Designing a minibinder against nucleoside 2-deoxyribosyltransferase

The surface this binder covers on its target, a bacterial nucleoside 2-deoxyribosyltransferase, spans an alanine-rich helix, the start of a second helix, an acidic tail and a group of aromatic loop residues. The binder has 68 residues, arranged as three helices and a trailing loop. All structures and binding outcomes here are a model's predictions, and none was measured in an experiment.

Target sequence: MTLPEYVYVASSWRNPMQDAVVAVLRAAGIECYDFKNPEGGTGFAWSSIDPDWMNWTSAEYIAALEHPLAIAGYESDFNAMQRADTFVLVLPCGRSAHLELGWAVGQGKRTAILTRNGEEPELMARMADHISSSVHDLLGWLGVED

Starting binder: MSERKRKIIEIAADVLSDFDGDPEELKGDFVEKVEDYVTPDDKEGNKIVDIILKSFDKRGVDEELRFR

Modelled complex:
């Protein structure tokens, strides 16, 4: 079994496990996209557009999607998504990561979810090729020799 | 991949699979388990250990920064 060429690691800023998973994948020789550190920089934050973003109306949200920072952040992530042959969703996460996984499934990419105790059940997770409850199992599915 | 590198990765995967909320316990557990598999003259192994250790120092971002 061969290792994936490029893994898109989908998760949340709030999940420190994502950093550790990226580190372990890279240590195993797998190239990964880390949305927290795209191209060695920092990831996208709504607060960089407007510190009051949490109080936005729907019209303000829609307008903010056209902001240059939002466009650049979106393009960085989406270019990596297109390049990746494999997606790993590291729970817990927010809505964006689930959208990314769903897109990947629709494109025919290899998809895995790394879940853990305490995560709320999600029926549509059935779309993924694999669901792991341990990093050991995930590495085996990715083709890392044990 | 070398036997030592594989073992370091295996140890990291074990530690992460048991993770249940405290990154400092994670880091301590990894250090304890990896000590026997790293030597001063194993540059590749030491680099991998350092990268993994640094990842445990990271914290989740506050709820107020919910942008993904």
């Amino acid at each position: 079994m061969t290792l994936p060429e490029y893994v898109y690691v989908a998760s949340s800023w709030r999940n420190p496990m994502q950093d550790a998973v990226v580190a372990v994948l890279r240590a195993a020789g797998i190239e990964c996209y880390d949305f927290k550190n795209p191209e060695g920089g920092t990831g996208f934050a709504w607060s960089s557009i407007d510190p009051d973003w949490m109080n936005w109306t729907s019209a303000e949200y829609i307008a903010a999607l056209e902001h240059p920072l939002a466009i650049a952040g979106y393009e960085s992530d989406f270019n990596a998504m297109q390049r990746a042959d494999t997606f790993v969703l590291v729970l817990p996460c927010g809505r964006s990561a689930h959208l990314e996984l769903g897109w990947a499934v629709g494109q025919g990419k290899r998809t895995a979810i790394l879940t853990r105790n305490g995560e709320e059940p999600e029926l549509m997770a059935r779309m993924a090729d694999h669901i792991s409850s341990s990093v050991h199992d995930l590495l085996g599915w990715l083709g890392v020799e044990d | 991949m070398s036997e030592r590198k594989r073992k370091i990765i295996e140890i990291a995967a074990d530690v992460l699979s048991d993770f249940d909320g405290d990154p400092e316990e994670l880091k301590g557990d990894f250090v304890e388990k990896v000590e026997d598999y790293v030597t001063p003259d194993d540059k590749e192994g030491n680099k991998i250990v350092d990268i993994i250790l640094k990842s445990f120092d990271k914290r989740g971002v506050d709820e107020e920064l919910r942008f993904r």

Each design is made from the best so far, called the incumbent, and compared with it.

What does F56D do in the binder's third helix? The design ranks worse, so the starting sequence stays. Phe56 rests against target Ala20, whereas the aspartate version cannot be placed on the target with confidence. A likely reason is that a short, charged side chain is a poor partner for alanine's nonpolar methyl group.

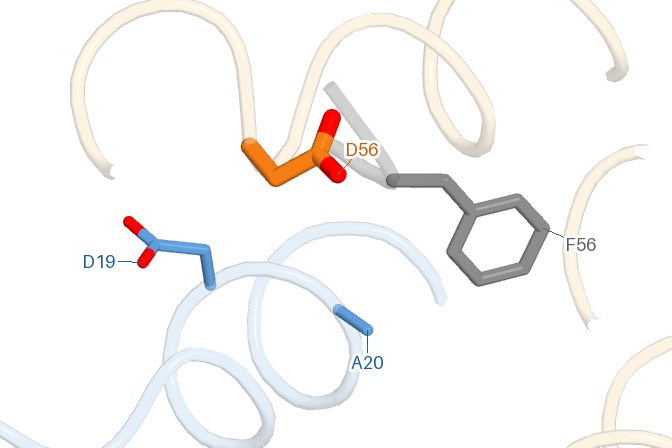
F56D is laid onto the incumbent's pose near target Asp19 and Ala20, with the old side chain gray, the new one orange and target residues blue. Throughout, dashed lines are the polar contacts of just the one model drawn; a bond that most other predictions lack is treated as absent in the text.

How do R66I and R68W fare in the trailing loop? The modelled interaction gets weaker, and both are dropped. Arg68 forms salt bridges with target Asp77 and Glu100, hydrogen-bonds to Tyr8 and lies against Phe35; tryptophan trades these for contact with target Trp13. Ile66 settles on target Arg14, while binder Glu63 loses its salt bridge to that residue. The lost charge pairs may contribute, but the two substitutions cannot be judged separately.

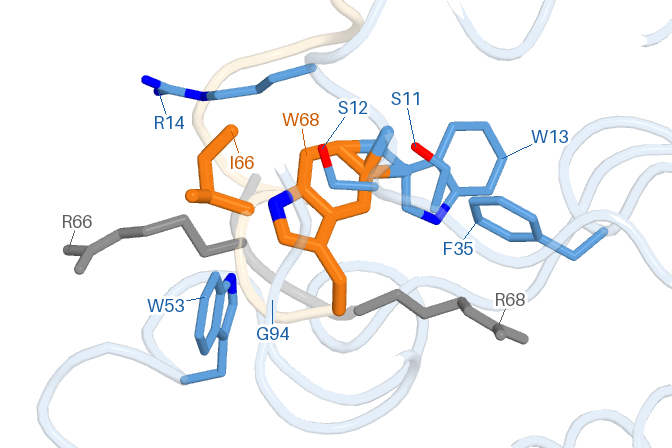
R68W and R66I are shown with target Trp13, Arg14, Phe35 and Trp53.

What follows from K58R in the third helix and F67I in the trailing loop? The ranking hardly moves, and the incumbent stays. Arg58 keeps lysine's positive charge and its salt bridge with target Asp19. Ile67 meets target Trp53 in place of phenylalanine's partners Trp13, Phe44, Ala45 and Trp46, which suggests that this particular aromatic packing is dispensable.

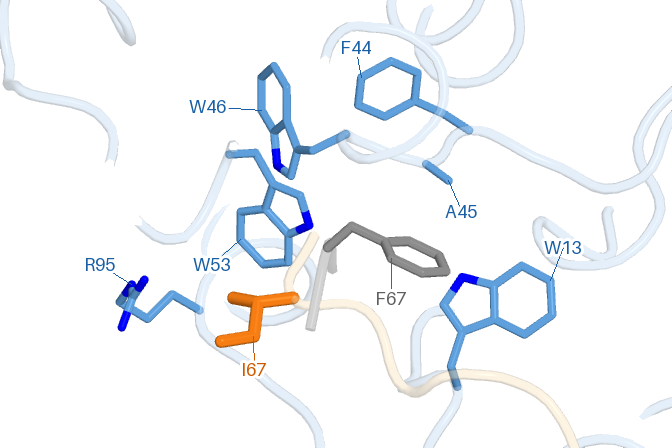
F67I appears among target Trp13, Phe44, Trp46 and Trp53.

What happens with R6L and A12Q in the first helix? This design is predicted to bind far worse and is discarded. In the incumbent, Arg6 hydrogen-bonds to the backbone of target Asp146, and Ala12 grazes target Val24. The variant has no reliable pose to inspect. Leucine's side chain cannot supply that bond, and glutamine may crowd a nonpolar spot, so either could be responsible.

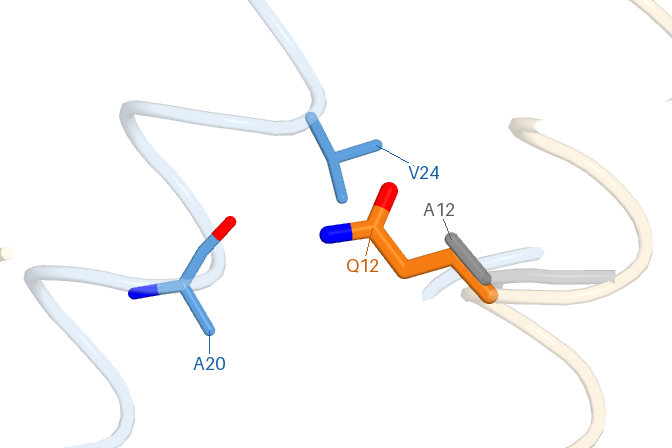
A12Q is laid onto the incumbent's pose beside target Ala20 and Val24.

How does S17D, at the end of the first helix, compare? The modelled interface improves, making this the incumbent. Serine touches target Ser134 and hydrogen-bonds to the backbone of Val135. Aspartate keeps those contacts, rests against Val135 and also bonds to the backbone of target His136. Backbone NH groups at the start of a helix are good partners for a carboxylate, which plausibly explains the gain. Elsewhere, binder Phe19 and Pro23 reach target Pro16, although binder Lys58 loses its salt bridge.

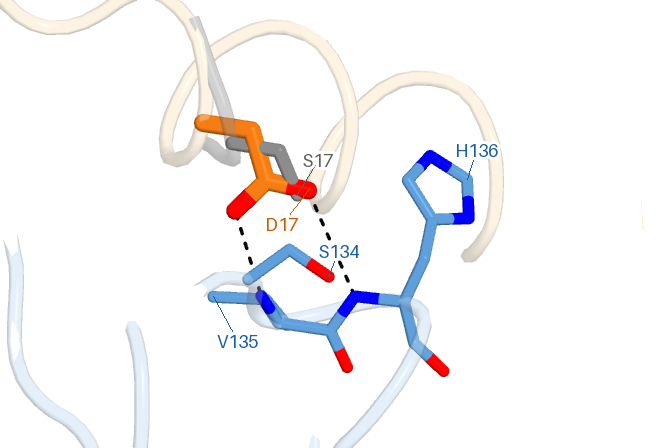
S17D is shown with target Ser134, Val135 and His136.

What comes of combining F19I, I51L, R59A and R68G? By the model, the result is less likely to bind, and it is set aside. Loop residue Phe19 lies against target Pro16, Met17 and Arg116, but isoleucine only brushes Arg116. Glycine gives up Arg68's salt bridges and its contact with target Phe35. Leu51 gains packing on target Ala23, and Ala59 on Pro16, apparently too little to compensate. No single substitution can be blamed.

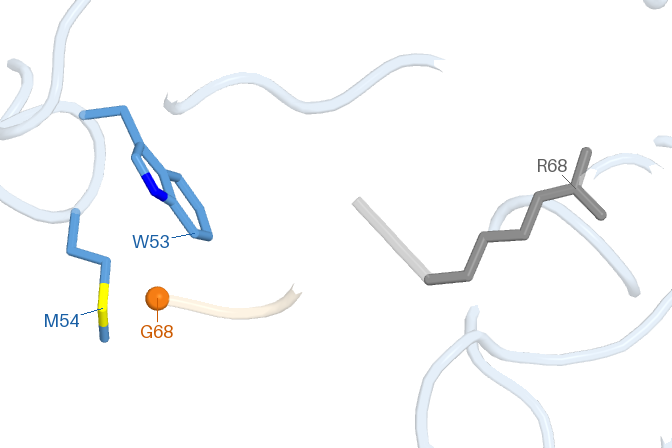
R68G is shown near target Trp53 and Met54, with the old binder laid onto the new pose.

Does E64Q in the trailing loop alter the prediction? It ranks about the same and is not adopted. Glutamate skims target Ser47, and glutamine skims Trp53, which binder Phe67 now also contacts. With so little engagement at position 64, its charge seems to matter little.

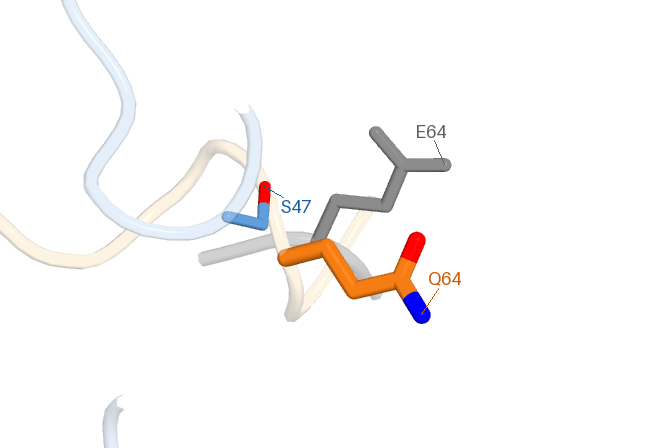
E64Q appears beside target Ser47.

What is the effect of L26E in the second helix? The modelled interface deteriorates, so leucine stays. Leu26 only grazes target Pro16, and glutamate makes no lasting target contact. Binder Pro23 also comes away from Pro16, and binder Glu10 from target His136. The cost may be indirect, with a new charge unsettling the way the binder presents other residues.

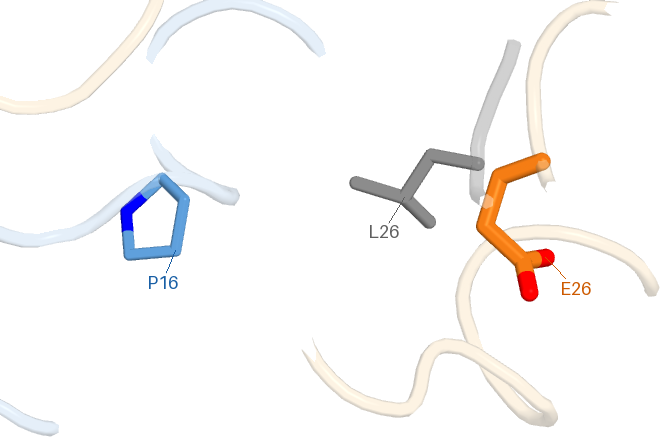
L26E is shown with target Pro16.

How do E10Q in the first helix and I51M in the third perform? The pair is predicted to bind better and is carried forward. Ile51 scarcely reaches target Ala23, whereas the longer, flexible methionine lies along Ala23, Arg26 and Ala27. Position 10 exchanges packing against target His136 for a hydrogen bond to the backbone of Asp146, and a neutral amide may suit that acidic tail. Either substitution could account for the gain.

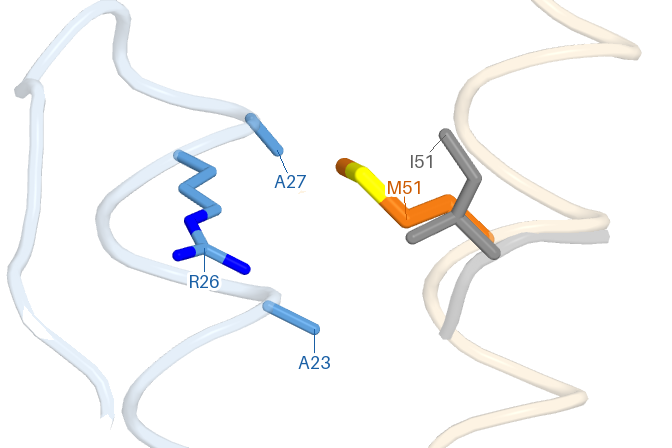
I51M is shown alongside target Ala23, Arg26 and Ala27.

Where does a design with D17L, I48A, E63M and F67L rank? It ranks far worse, leaving the incumbent in place. Leu17 loses aspartate's hydrogen bonds to the backbone of target Val135 and His136 and merely brushes Ser134. Leu67 gives up packing on target Trp53, binder Phe56 leaves target Ala20, and positions 48 and 63 remain marginal contacts. Given the earlier result for S17D alone, losing Asp17 is the leading suspect, though it is not isolated here.

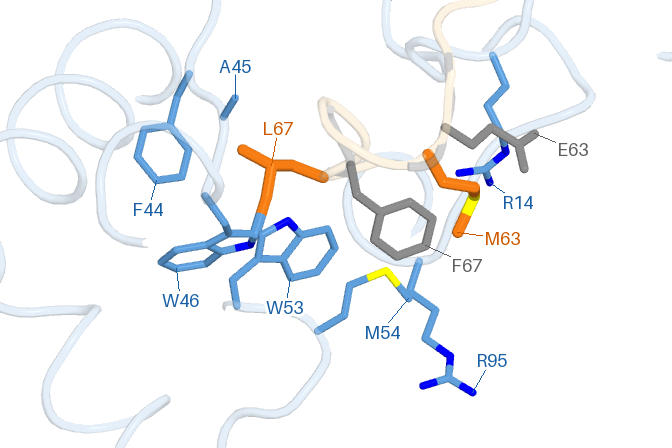
F67L and E63M appear with target Arg14, Phe44, Trp46 and Trp53.

What does F19Y do in the loop after the first helix? Predicted binding is essentially unchanged, and phenylalanine is retained. Tyrosine preserves the contacts with target Met17 and Arg116, including a hydrogen bond from its own backbone to Arg116, but loses Pro16. Its added hydroxyl seems to offer nothing useful.

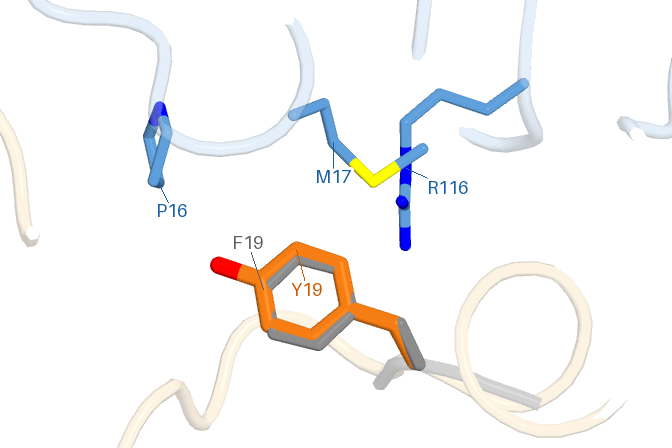
F19Y is shown with target Pro16, Met17 and Arg116.

What results from K5Q, I9V, I48N and R59M together? The modelled interaction gets stronger, and this design becomes the incumbent. In the first helix, Val9 keeps target Ala27 and Ala28 and adds Leu139, while Gln5 has no steady partner. Asn48 in the third helix sits against target Ala27, which isoleucine hardly reached. Loop residue 59 goes from grazing target Lys36 to covering Pro16 and Met17, as binder Phe19 withdraws from them. Binder Gln10 also gains a hydrogen bond to target His136. Better coverage of nonpolar surface is a reasonable explanation, but the credit belongs to the set.

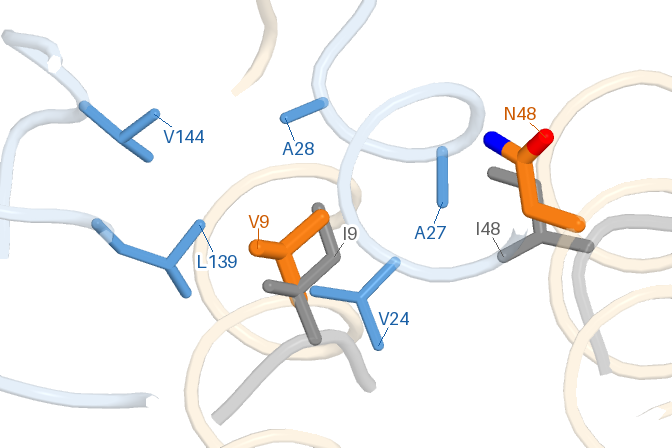
I9V and I48N are shown with target Val24, Ala27, Ala28 and Leu139.

How does the binder respond to D18N and R68Q? It ranks roughly level with the incumbent, which stays. Position 18 has no stable target contact in either form. Gln68 only brushes target Trp13, giving up arginine's packing on Phe35 and salt bridge with Asp77, and binder Asp14 loses its hydrogen bond to target His136. These interactions look attractive, yet they appear dispensable in this design, a caution against blaming earlier setbacks on the loss of Arg68 alone.

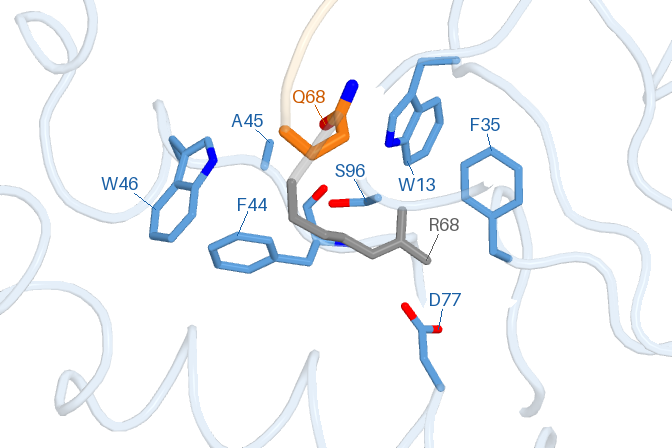
R68Q appears with target Trp13, Phe35 and Asp77.

What does F19Y do now that the binder carries Met59? The prediction shows no appreciable change, and the substitution is left out. Neither ring holds a steady target contact in this setting, so a neutral result makes sense. Binder Arg6 loses its packing against target Asp146 without evident cost.

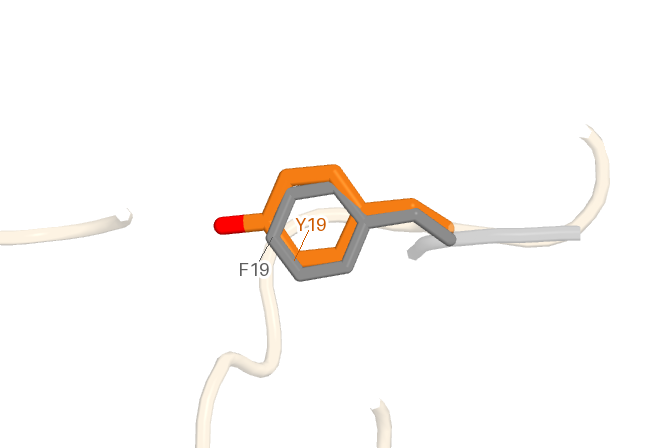
F19Y is shown with no target residue close enough to draw.

How does V34Y in the second helix turn out? The design is predicted to bind worse, so valine remains. Neither residue engages the target, and the contacts do not explain the result. One possibility is that the bulky ring disturbs the binder's own packing.

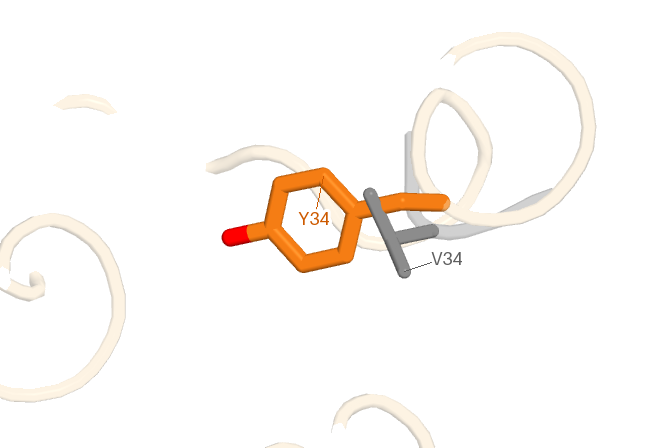
V34Y is shown with no target residue within drawing range.

What happens when L16F, D17S, M59V and L65F are combined? The modelled interface deteriorates sharply, and none is kept. The binder shifts, with Phe16 adding target Val24 and Val135 to leucine's partners Met17 and Ala20. Ser17 lacks aspartate's bonds to the backbone of target Val135 and His136, Val59 loses target Met17, and Phe65 loses target Arg14. Binder Phe56 also leaves Ala20. The larger ring at position 16 may displace its neighbours just as position 17 loses its hold, although the causes cannot be separated.

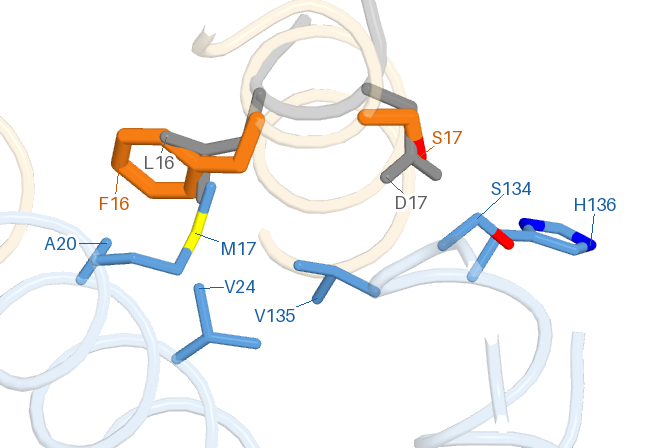
L16F and D17S appear with target Met17, Ala20, Val24, Val135 and His136.

What is the outcome of L26A, N48I, M51K and M59K? The model finds this design less likely to bind, and the incumbent stands. Lys51 just reaches target Ala23, where methionine spanned Ala23, Arg26 and Ala27, and Lys59 abandons target Pro16 and Met17. Ile48 retains only a glancing contact with target Ala27, while position 26 has no steady partner before or after. Charged lysine tips probably suit these largely nonpolar patches poorly, though the other substitutions may contribute.

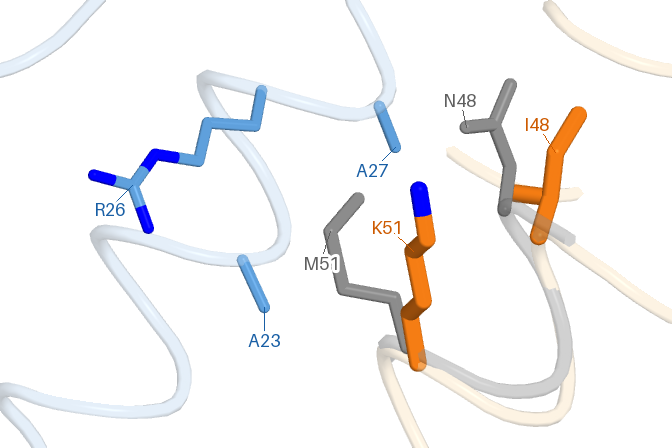
M51K and N48I are shown with target Ala23, Arg26 and Ala27.

The best design overall carries K5Q, I9V, E10Q, S17D, I48N, I51M and R59M. It ranks far better than the start, and its interface is predicted with confidence.

Final binder: MSERQRKIVQIAADVLDDFDGDPEELKGDFVEKVEDYVTPDDKEGNKNVDMILKSFDKMGVDEELRFR

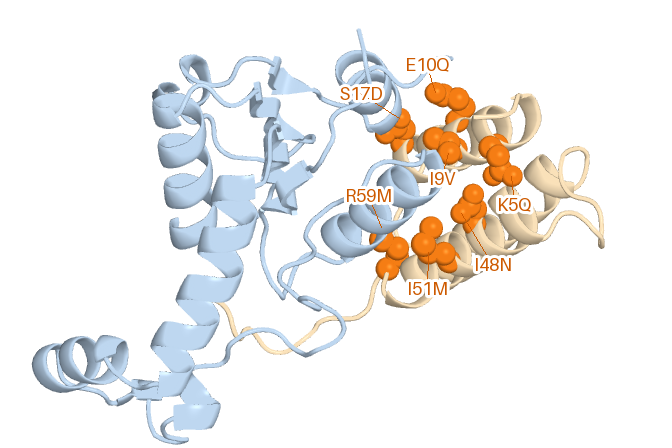
The final complex has the target in pale blue and the binder in pale orange, with side chains that differ from the start as orange spheres.

The predictions most clearly favor aspartate at binder position 17, where it accepts hydrogen bonds from the backbone of target Val135 and His136. It helps on its own, and both designs that replace it, alongside other changes, rank far worse. They also favor uncharged, mostly nonpolar cover along the target helix from Pro16 to Ala28, supplied by binder Val9, Leu16, Asn48, Met51, Phe56 and Met59. Binder Arg6 and Gln10 meet the target's acidic tail. Of these supporting positions, only 56 is tested alone, so the other preferences are tentative.

The predictions argue against charge at binder positions 26 and 56, and probably 51 and 59, and against added bulk at 34 and possibly 12 and 16. There is more freedom for tyrosine at 19, for arginine at 58 opposite target Asp19, and at binder loop positions 64, 67 and 68, where contacts can change with little effect on predicted binding.